Mutations in a minibinder designed against Bacteroides RteC

The target was the RteC protein from Bacteroides, possibly a single domain of it.

Target sequence: MGEEINRLLSQIDLEIDEIDLYGYDIIPISLSMVHRLQDILTNLRNQLQTYVFSSKEEEISFFKKLRFSFNRLIDKA

Starting binder sequence: SSEDKEEILEELFEEKKIKIKDMIKEKEKEFEKFIKENKEDKEDSEEFIKKHKKFIIQIILVKLLLEFYEFLIKLRKKNE

A model of the two together, with the target as the first chain:
């Protein structure tokens, strides 16, 4: 998988781990985390515009990892 | 087989899109109920503001995820 795409996926997981530390009902911190997630997803979108998966297996792995991270985010929201 | 892999990808896209759309509707219903119940409440503005911001943040987050899944669906169609 592309090095930058892997880095962005890892950043999403780091933000998810930090939500429990800063995501109590402290609203300014929660808004800041949403903004950081928006920036990460924007960068990931830009990378995906030009990235070609080398195989269907790689594409499936990417979507499974993304689904797992999004399910964690949805559970915390 | 490549047929099985394509089916798996299609299921991931459609199942998740539907779930996210349902979550947005549920969160918007919860927000409307909260606003309706507190629309004329003038006494506890700090608590109202805090809960109001919490609902807004939750809705923004779920909408952000939906927008990204819609992008992924368009990207997959473009690559076909």
């Amino acid at each position: 998988m592309g090095e930058e795409i892997n880095r962005l996926l890892s950043q999403i997981d780091l933000e998810i781990d930090e939500i429990d530390l800063y995501g109590y009902d402290i609203i300014p911190i929660s808004l800041s985390m949403v903004h950081r997630l928006q920036d990460i997803l924007t960068n990931l979108r830009n990378q995906l515009q030009t990235y070609v998966f080398s195989s269907k297996e790689e594409e499936i792995s990417f979507f499974k990892k993304l689904r797992f991270s999004f399910n964690r985010l949805i559970d915390k929201a | 087989s490549s047929e099985d892999k394509e089916e798996i990808l299609e299921e991931l896209f459609e199942e998740k899109k539907i779930k996210i759309k349902d979550m947005i509707k549920e969160k918007e219903k919860e927000f409307e109920k909260f606003i309706k119940e507190n629309k004329e409440d003038k006494e506890d503005s700090e608590e109202f503001i805090k809960k109001h911001k919490k609902f807004i943040i939750q809705i923004i987050l779920v909408k952000l995820l939906l927008e990204f899944y819609e992008f992924l669906i368009k990207l997959r169609k473009k690559n076909e």

All structures and effects described here came from computational prediction and may differ from real binding.

The first design carried M23A, in the binder's first helix, and its predicted binding was on par with that of the starting sequence. M23 had rested against target I74, which alanine only grazed. Elsewhere, binder E15 formed a salt bridge with target R67, and binder K16 and L61 met target F70 and I29, respectively. The methionine contact therefore seemed dispensable or easily offset. The starting sequence remained the working design.

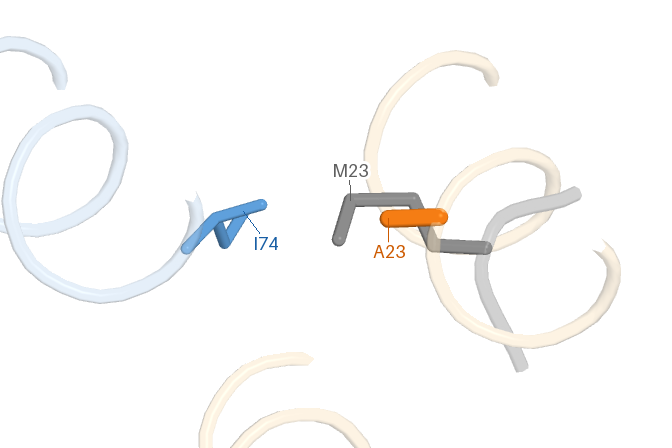
M23A beside target I74, with the old side chain in gray, the new one in orange and target residues in blue. Here and below, any dashes link polar atoms that lie close in one sampled model; the text goes by what most predictions agree on, which may be fewer bonds.

The K54S variant, altered in the second helix, was predicted to bind about as well as the working design. K54 had no persistent contact with the target, whereas serine lay against target I27. Binder Q58 meanwhile lost its hydrogen bond to the backbone of target A77, so a small gain and a small loss may have cancelled. The mutation was not kept.

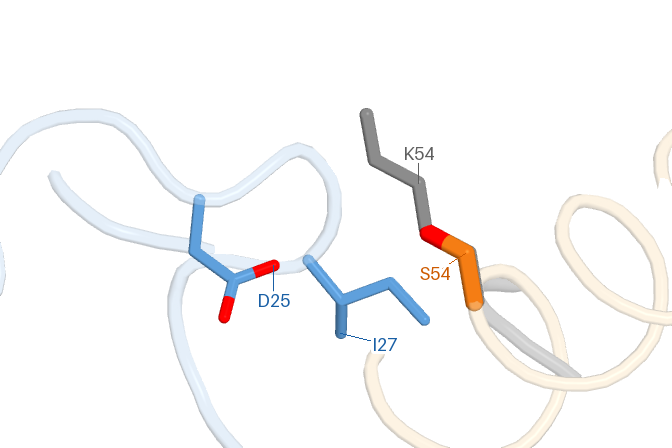
K54S with target D25 and I27.

For Y69F, in the second helix, the predicted effect on binding was neutral. Both rings lay against target F70, suggesting that the tyrosine hydroxyl added little to this aromatic contact. Y69 was retained.

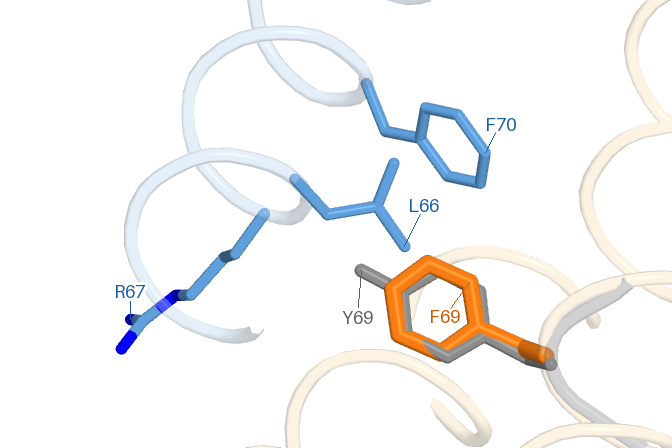
Y69F with target L66, R67 and F70.

Applied to the second helix, L65D was predicted to be detrimental to binding. L65 had sat against a hydrophobic patch formed by target F70, L73 and I74, and with aspartate the binder could not be placed reliably on the target. Burying a carboxylate among nonpolar side chains costs it its hydration, which probably explained the loss. The mutation was rejected.

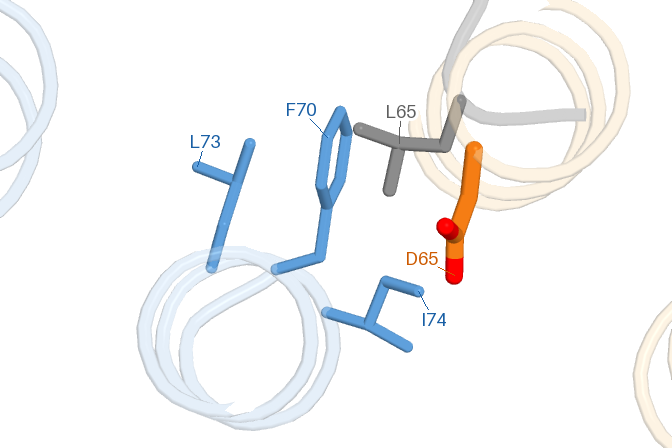
L65D with target F70, L73 and I74.

With F71N, further along that helix, the binder was expected to bind less strongly than the working design. F71 had covered target R45, L48 and Q49, while the asparagine variant gave no dependable model of the complex. A broad ring can lie across both a leucine and the aliphatic stems of polar residues, and a short amide presumably could not. F71 stayed.

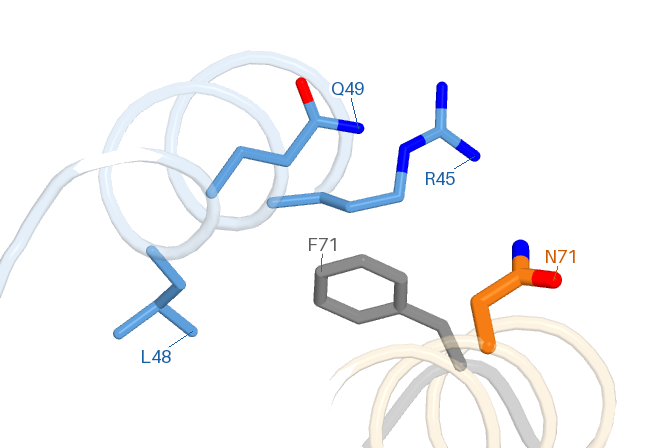
F71N with target R45, L48 and Q49.

The next design carried F68T, and its computed binding was weaker than that of the working design. F68, in the second helix, had reached into a largely hydrophobic site formed by target L41, L44, R45, L66 and F70. With threonine, the binder's position became uncertain. This small, partly polar residue likely left much of the site unfilled, and it was not adopted.

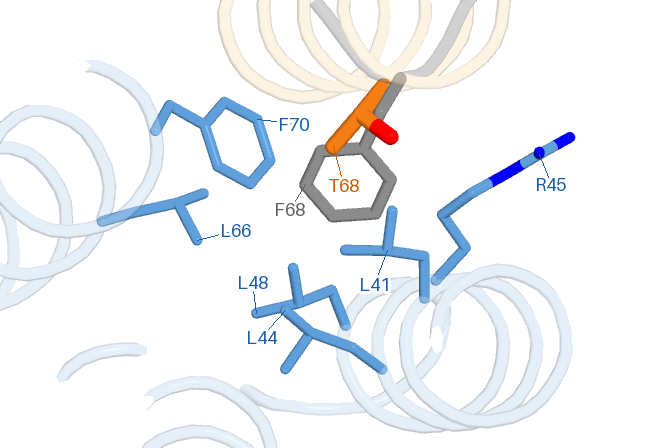
F68T with target L41, L44, R45, L48, L66 and F70.

The K16R variant, changed in the first helix, was predicted to bind about equally well. Arginine preserved both the positive charge of lysine and its hydrogen bond to target N71, consistent with the unchanged outcome. The mutation was not carried forward.

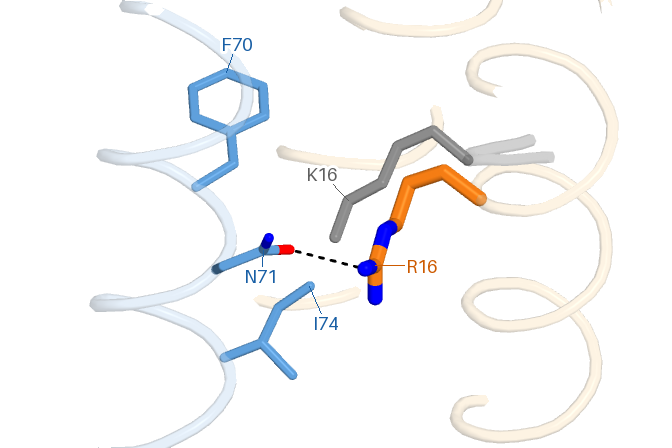
K16R with target F70, N71 and I74.

For I57N, in the second helix, the binding prediction was favorable. I57 had leaned on target S30 and L31. Asparagine kept the L31 contact, reached target I29 and formed a hydrogen bond to the backbone of that loop residue. Loops often leave backbone groups free to pair, which may be why an amide suited this site. Binder I20 and M23 also gained contacts with target I74 and A77, respectively. On the other side of the balance, binder K5 lost its salt bridge to target E57, binder L9 left target E59, and binder E6 approached the like charge of that glutamate. The I57N variant became the working design.

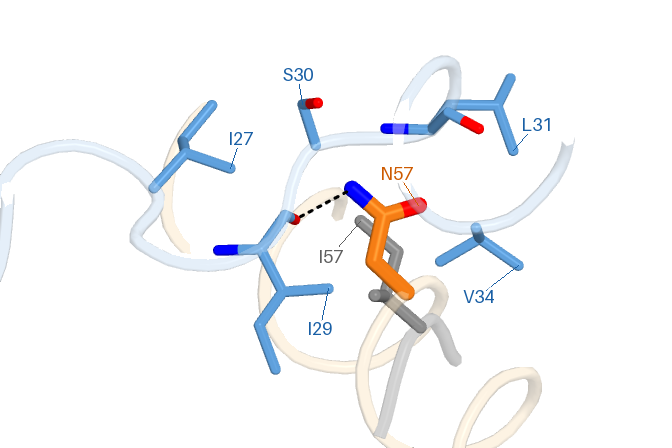
I57N with target I27, I29, S30, L31 and V34.

Applied to this new background, F13L in the first helix was predicted to be neutral for binding. Leucine took over the contact with target F63, so an aromatic ring did not appear necessary. The salt bridge from binder K5 returned and binder L9 gained contact with target E59 and F63, but binder M23 and L72 lost target A77 and L66, respectively. The working design was unchanged.

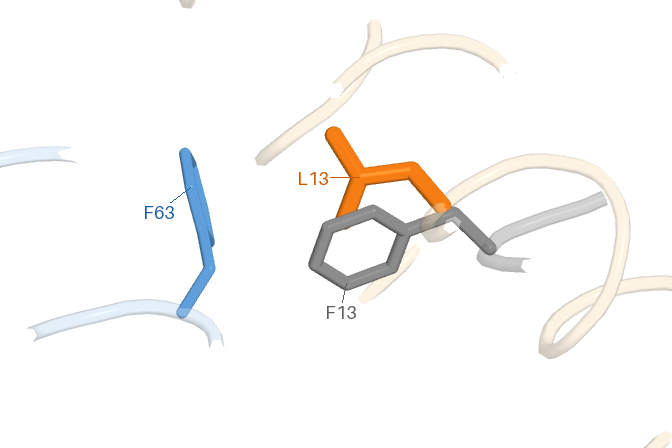
F13L with target F63.

With F13M, the binder was expected to bind as strongly as the working design. Methionine also met target F63, and the surrounding shifts matched those seen with leucine, except that binder I20 also lost target I74. The position appeared to accept various sizeable nonpolar side chains. Methionine was not adopted.

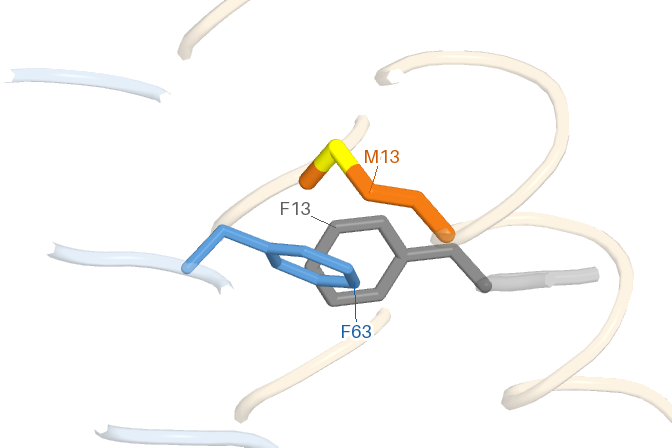
F13M with target F63.

The following design carried L65I, and its modelled binding matched that of the working design. Here L65 contacted target F70 and L73, and isoleucine added target I74. Binder F68 gained target L48, while binder M23 and L72 again lost their contacts with target A77 and L66. Together with L65D, this suggested that the patch needed hydrophobic character more than a particular branching. L65 was retained.

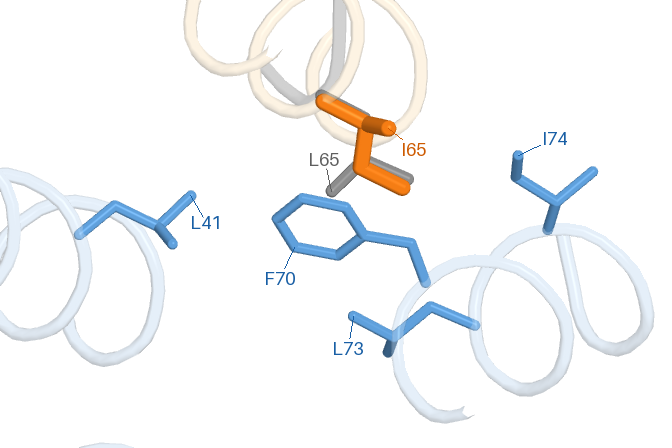
L65I with target L41, F70, L73 and I74.

The R76L variant, altered late in the second helix, was predicted to bind worse. Both arginine and leucine touched target F63. Elsewhere, binder E6 lost contact with target K56, but binder F13 reached target R67, binder L75 reached target F63, and binder N79 formed a hydrogen bond to target E59. These contacts did not readily explain the decline, although removing a positive charge near target E59 may have contributed. R76 was kept.

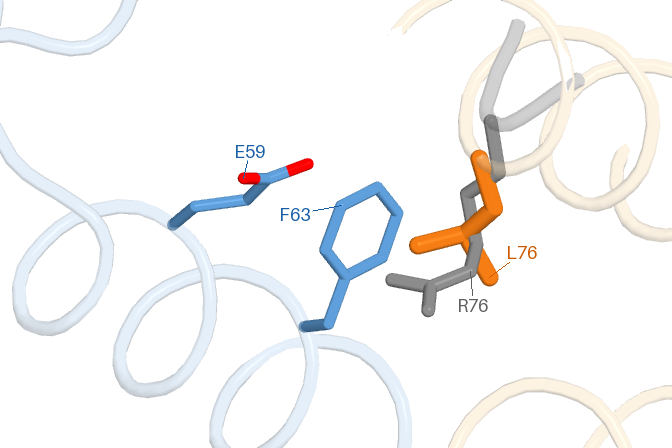
R76L with target E59 and F63.

For F68L, the binding prediction was strongly unfavorable. In place of the phenylalanine's fit against target L41, L44, R45, L66 and F70, the leucine variant yielded no trustworthy binding arrangement. Since both threonine and leucine fell short, hydrophobicity alone seemed insufficient, and the site probably required the size and flat shape of the ring. The contacts did not reveal why the drop was so large with leucine. F68 stayed.

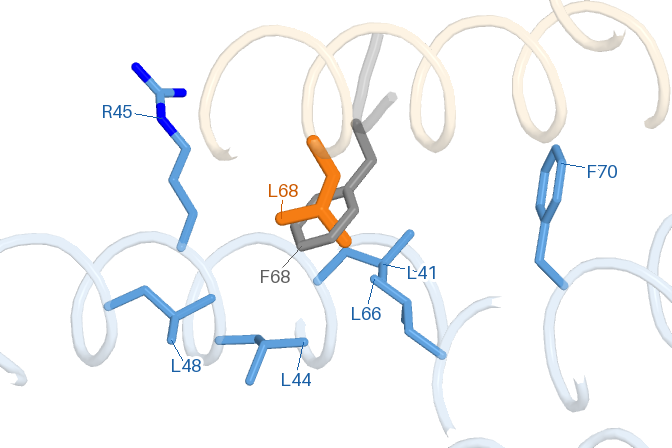
F68L with target L41, L44, R45, L48, L66 and F70.

Applied to the second helix, K50A was predicted to be neutral for binding. K50 had only brushed target D25, and alanine made no lasting contact. Binder E6 also lost contact with target K56. The lysine appeared too peripheral to matter, and the mutation was not kept.

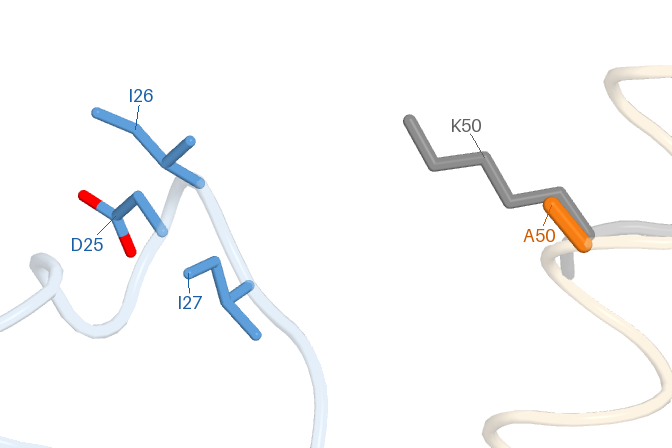
K50A with target D25, I26 and I27.

With K16Q, the binder was expected to bind more strongly than the working design. Glutamine maintained the hydrogen bond to target N71, as lysine and arginine had, but without their charge. A neutral donor might have been easier to accommodate near target R67, though the local contacts did not establish this. Further along the interface, binder K5 settled against target K56 and E57 and regained its salt bridge with the latter, while binder E6, M23 and L72 lost target K56, A77 and L66, respectively. K16Q joined I57N in the working design.

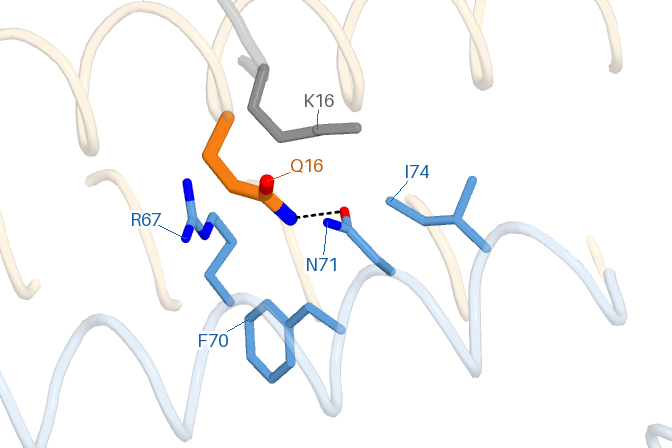
K16Q with target R67, F70, N71 and I74.

F13L was then assessed alongside I57N and K16Q, and its predicted binding was stronger than that of the working design. Leucine again replaced phenylalanine against target F63. This time binder L12 gained target K64 and binder Y69 gained target L66, while binder K54 lost target I27. The smaller side chain may have let the helices settle differently. Because the same mutation had been neutral before K16Q, its benefit seemed to depend on the background. It was added to the working design.

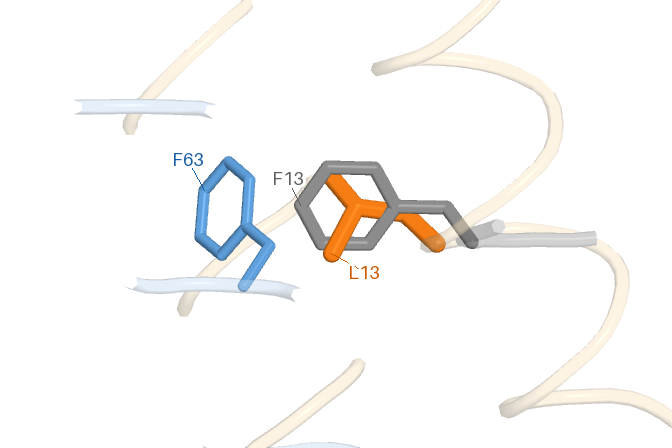
F13L with target F63.

The R76D variant was predicted to bind worse. In the current working design, R76 formed a salt bridge with target E59 and lay against target F63, despite being near the like charge of target K56. Aspartate lost both favorable contacts and placed a negative charge beside target E59. Binder L12 and L61 gained target F63 and L73, respectively, and binder L9 lost target I60. With R76L, this result pointed to a preference for a long, positively charged side chain. R76 was retained.

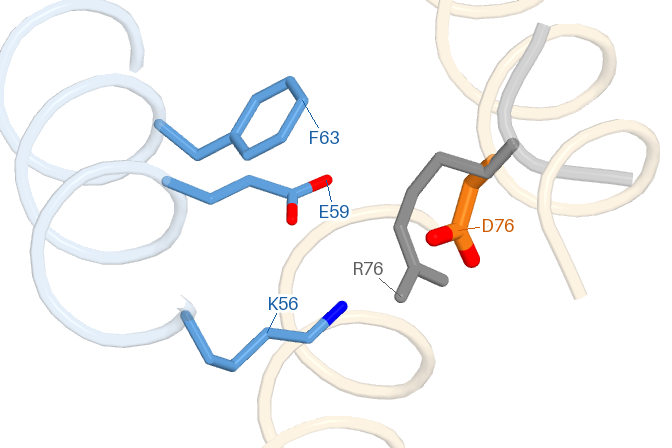
R76D with target K56, E59 and F63.

For E80Q, at the binder's nonhelical C-terminus, the predicted effect was neutral. Neither residue engaged the target consistently, so the charge there seemed unimportant. Binder I8 lost contact with target I60 without evident consequence. The mutation was not kept.

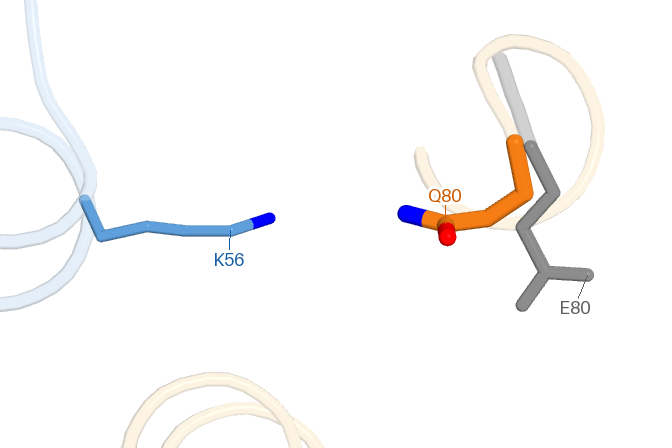
E80Q with target K56.

The best design overall combined F13L, K16Q and I57N. It was predicted to bind far better than the starting sequence, and its interface was modelled with confidence.

Final binder sequence: SSEDKEEILEELLEEQKIKIKDMIKEKEKEFEKFIKENKEDKEDSEEFIKKHKKFINQIILVKLLLEFYEFLIKLRKKNE

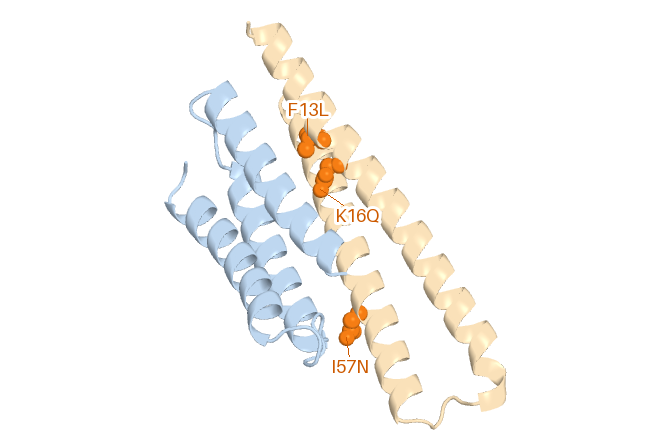
The final complex, with the target in pale blue, the binder in pale orange and side chains that differ from the start as orange spheres.

Overall, the predictions favored a hydrophobic core carried by the binder's second helix. This meant phenylalanine at position 68 for the site around target L41, L44, L66 and F70, phenylalanine at 71 across target R45, L48 and Q49, and leucine or isoleucine at 65 against target F70 and L73. Binder position 69 accepted tyrosine or phenylalanine, and position 13 accepted several nonpolar residues against target F63, with leucine preferred once Q16 was present.

Around that core, the predictions favored asparagine at binder position 57 for the backbone of target I29, glutamine at 16 for target N71, and arginine at 76 near target E59 and F63. The mutations tried at binder positions 23, 50, 54 and 80 made little difference. The changes to avoid, as modelled, were a negative charge at 65, a short polar residue at 71, a smaller side chain at 68 even if hydrophobic, and loss or reversal of the positive charge at 76.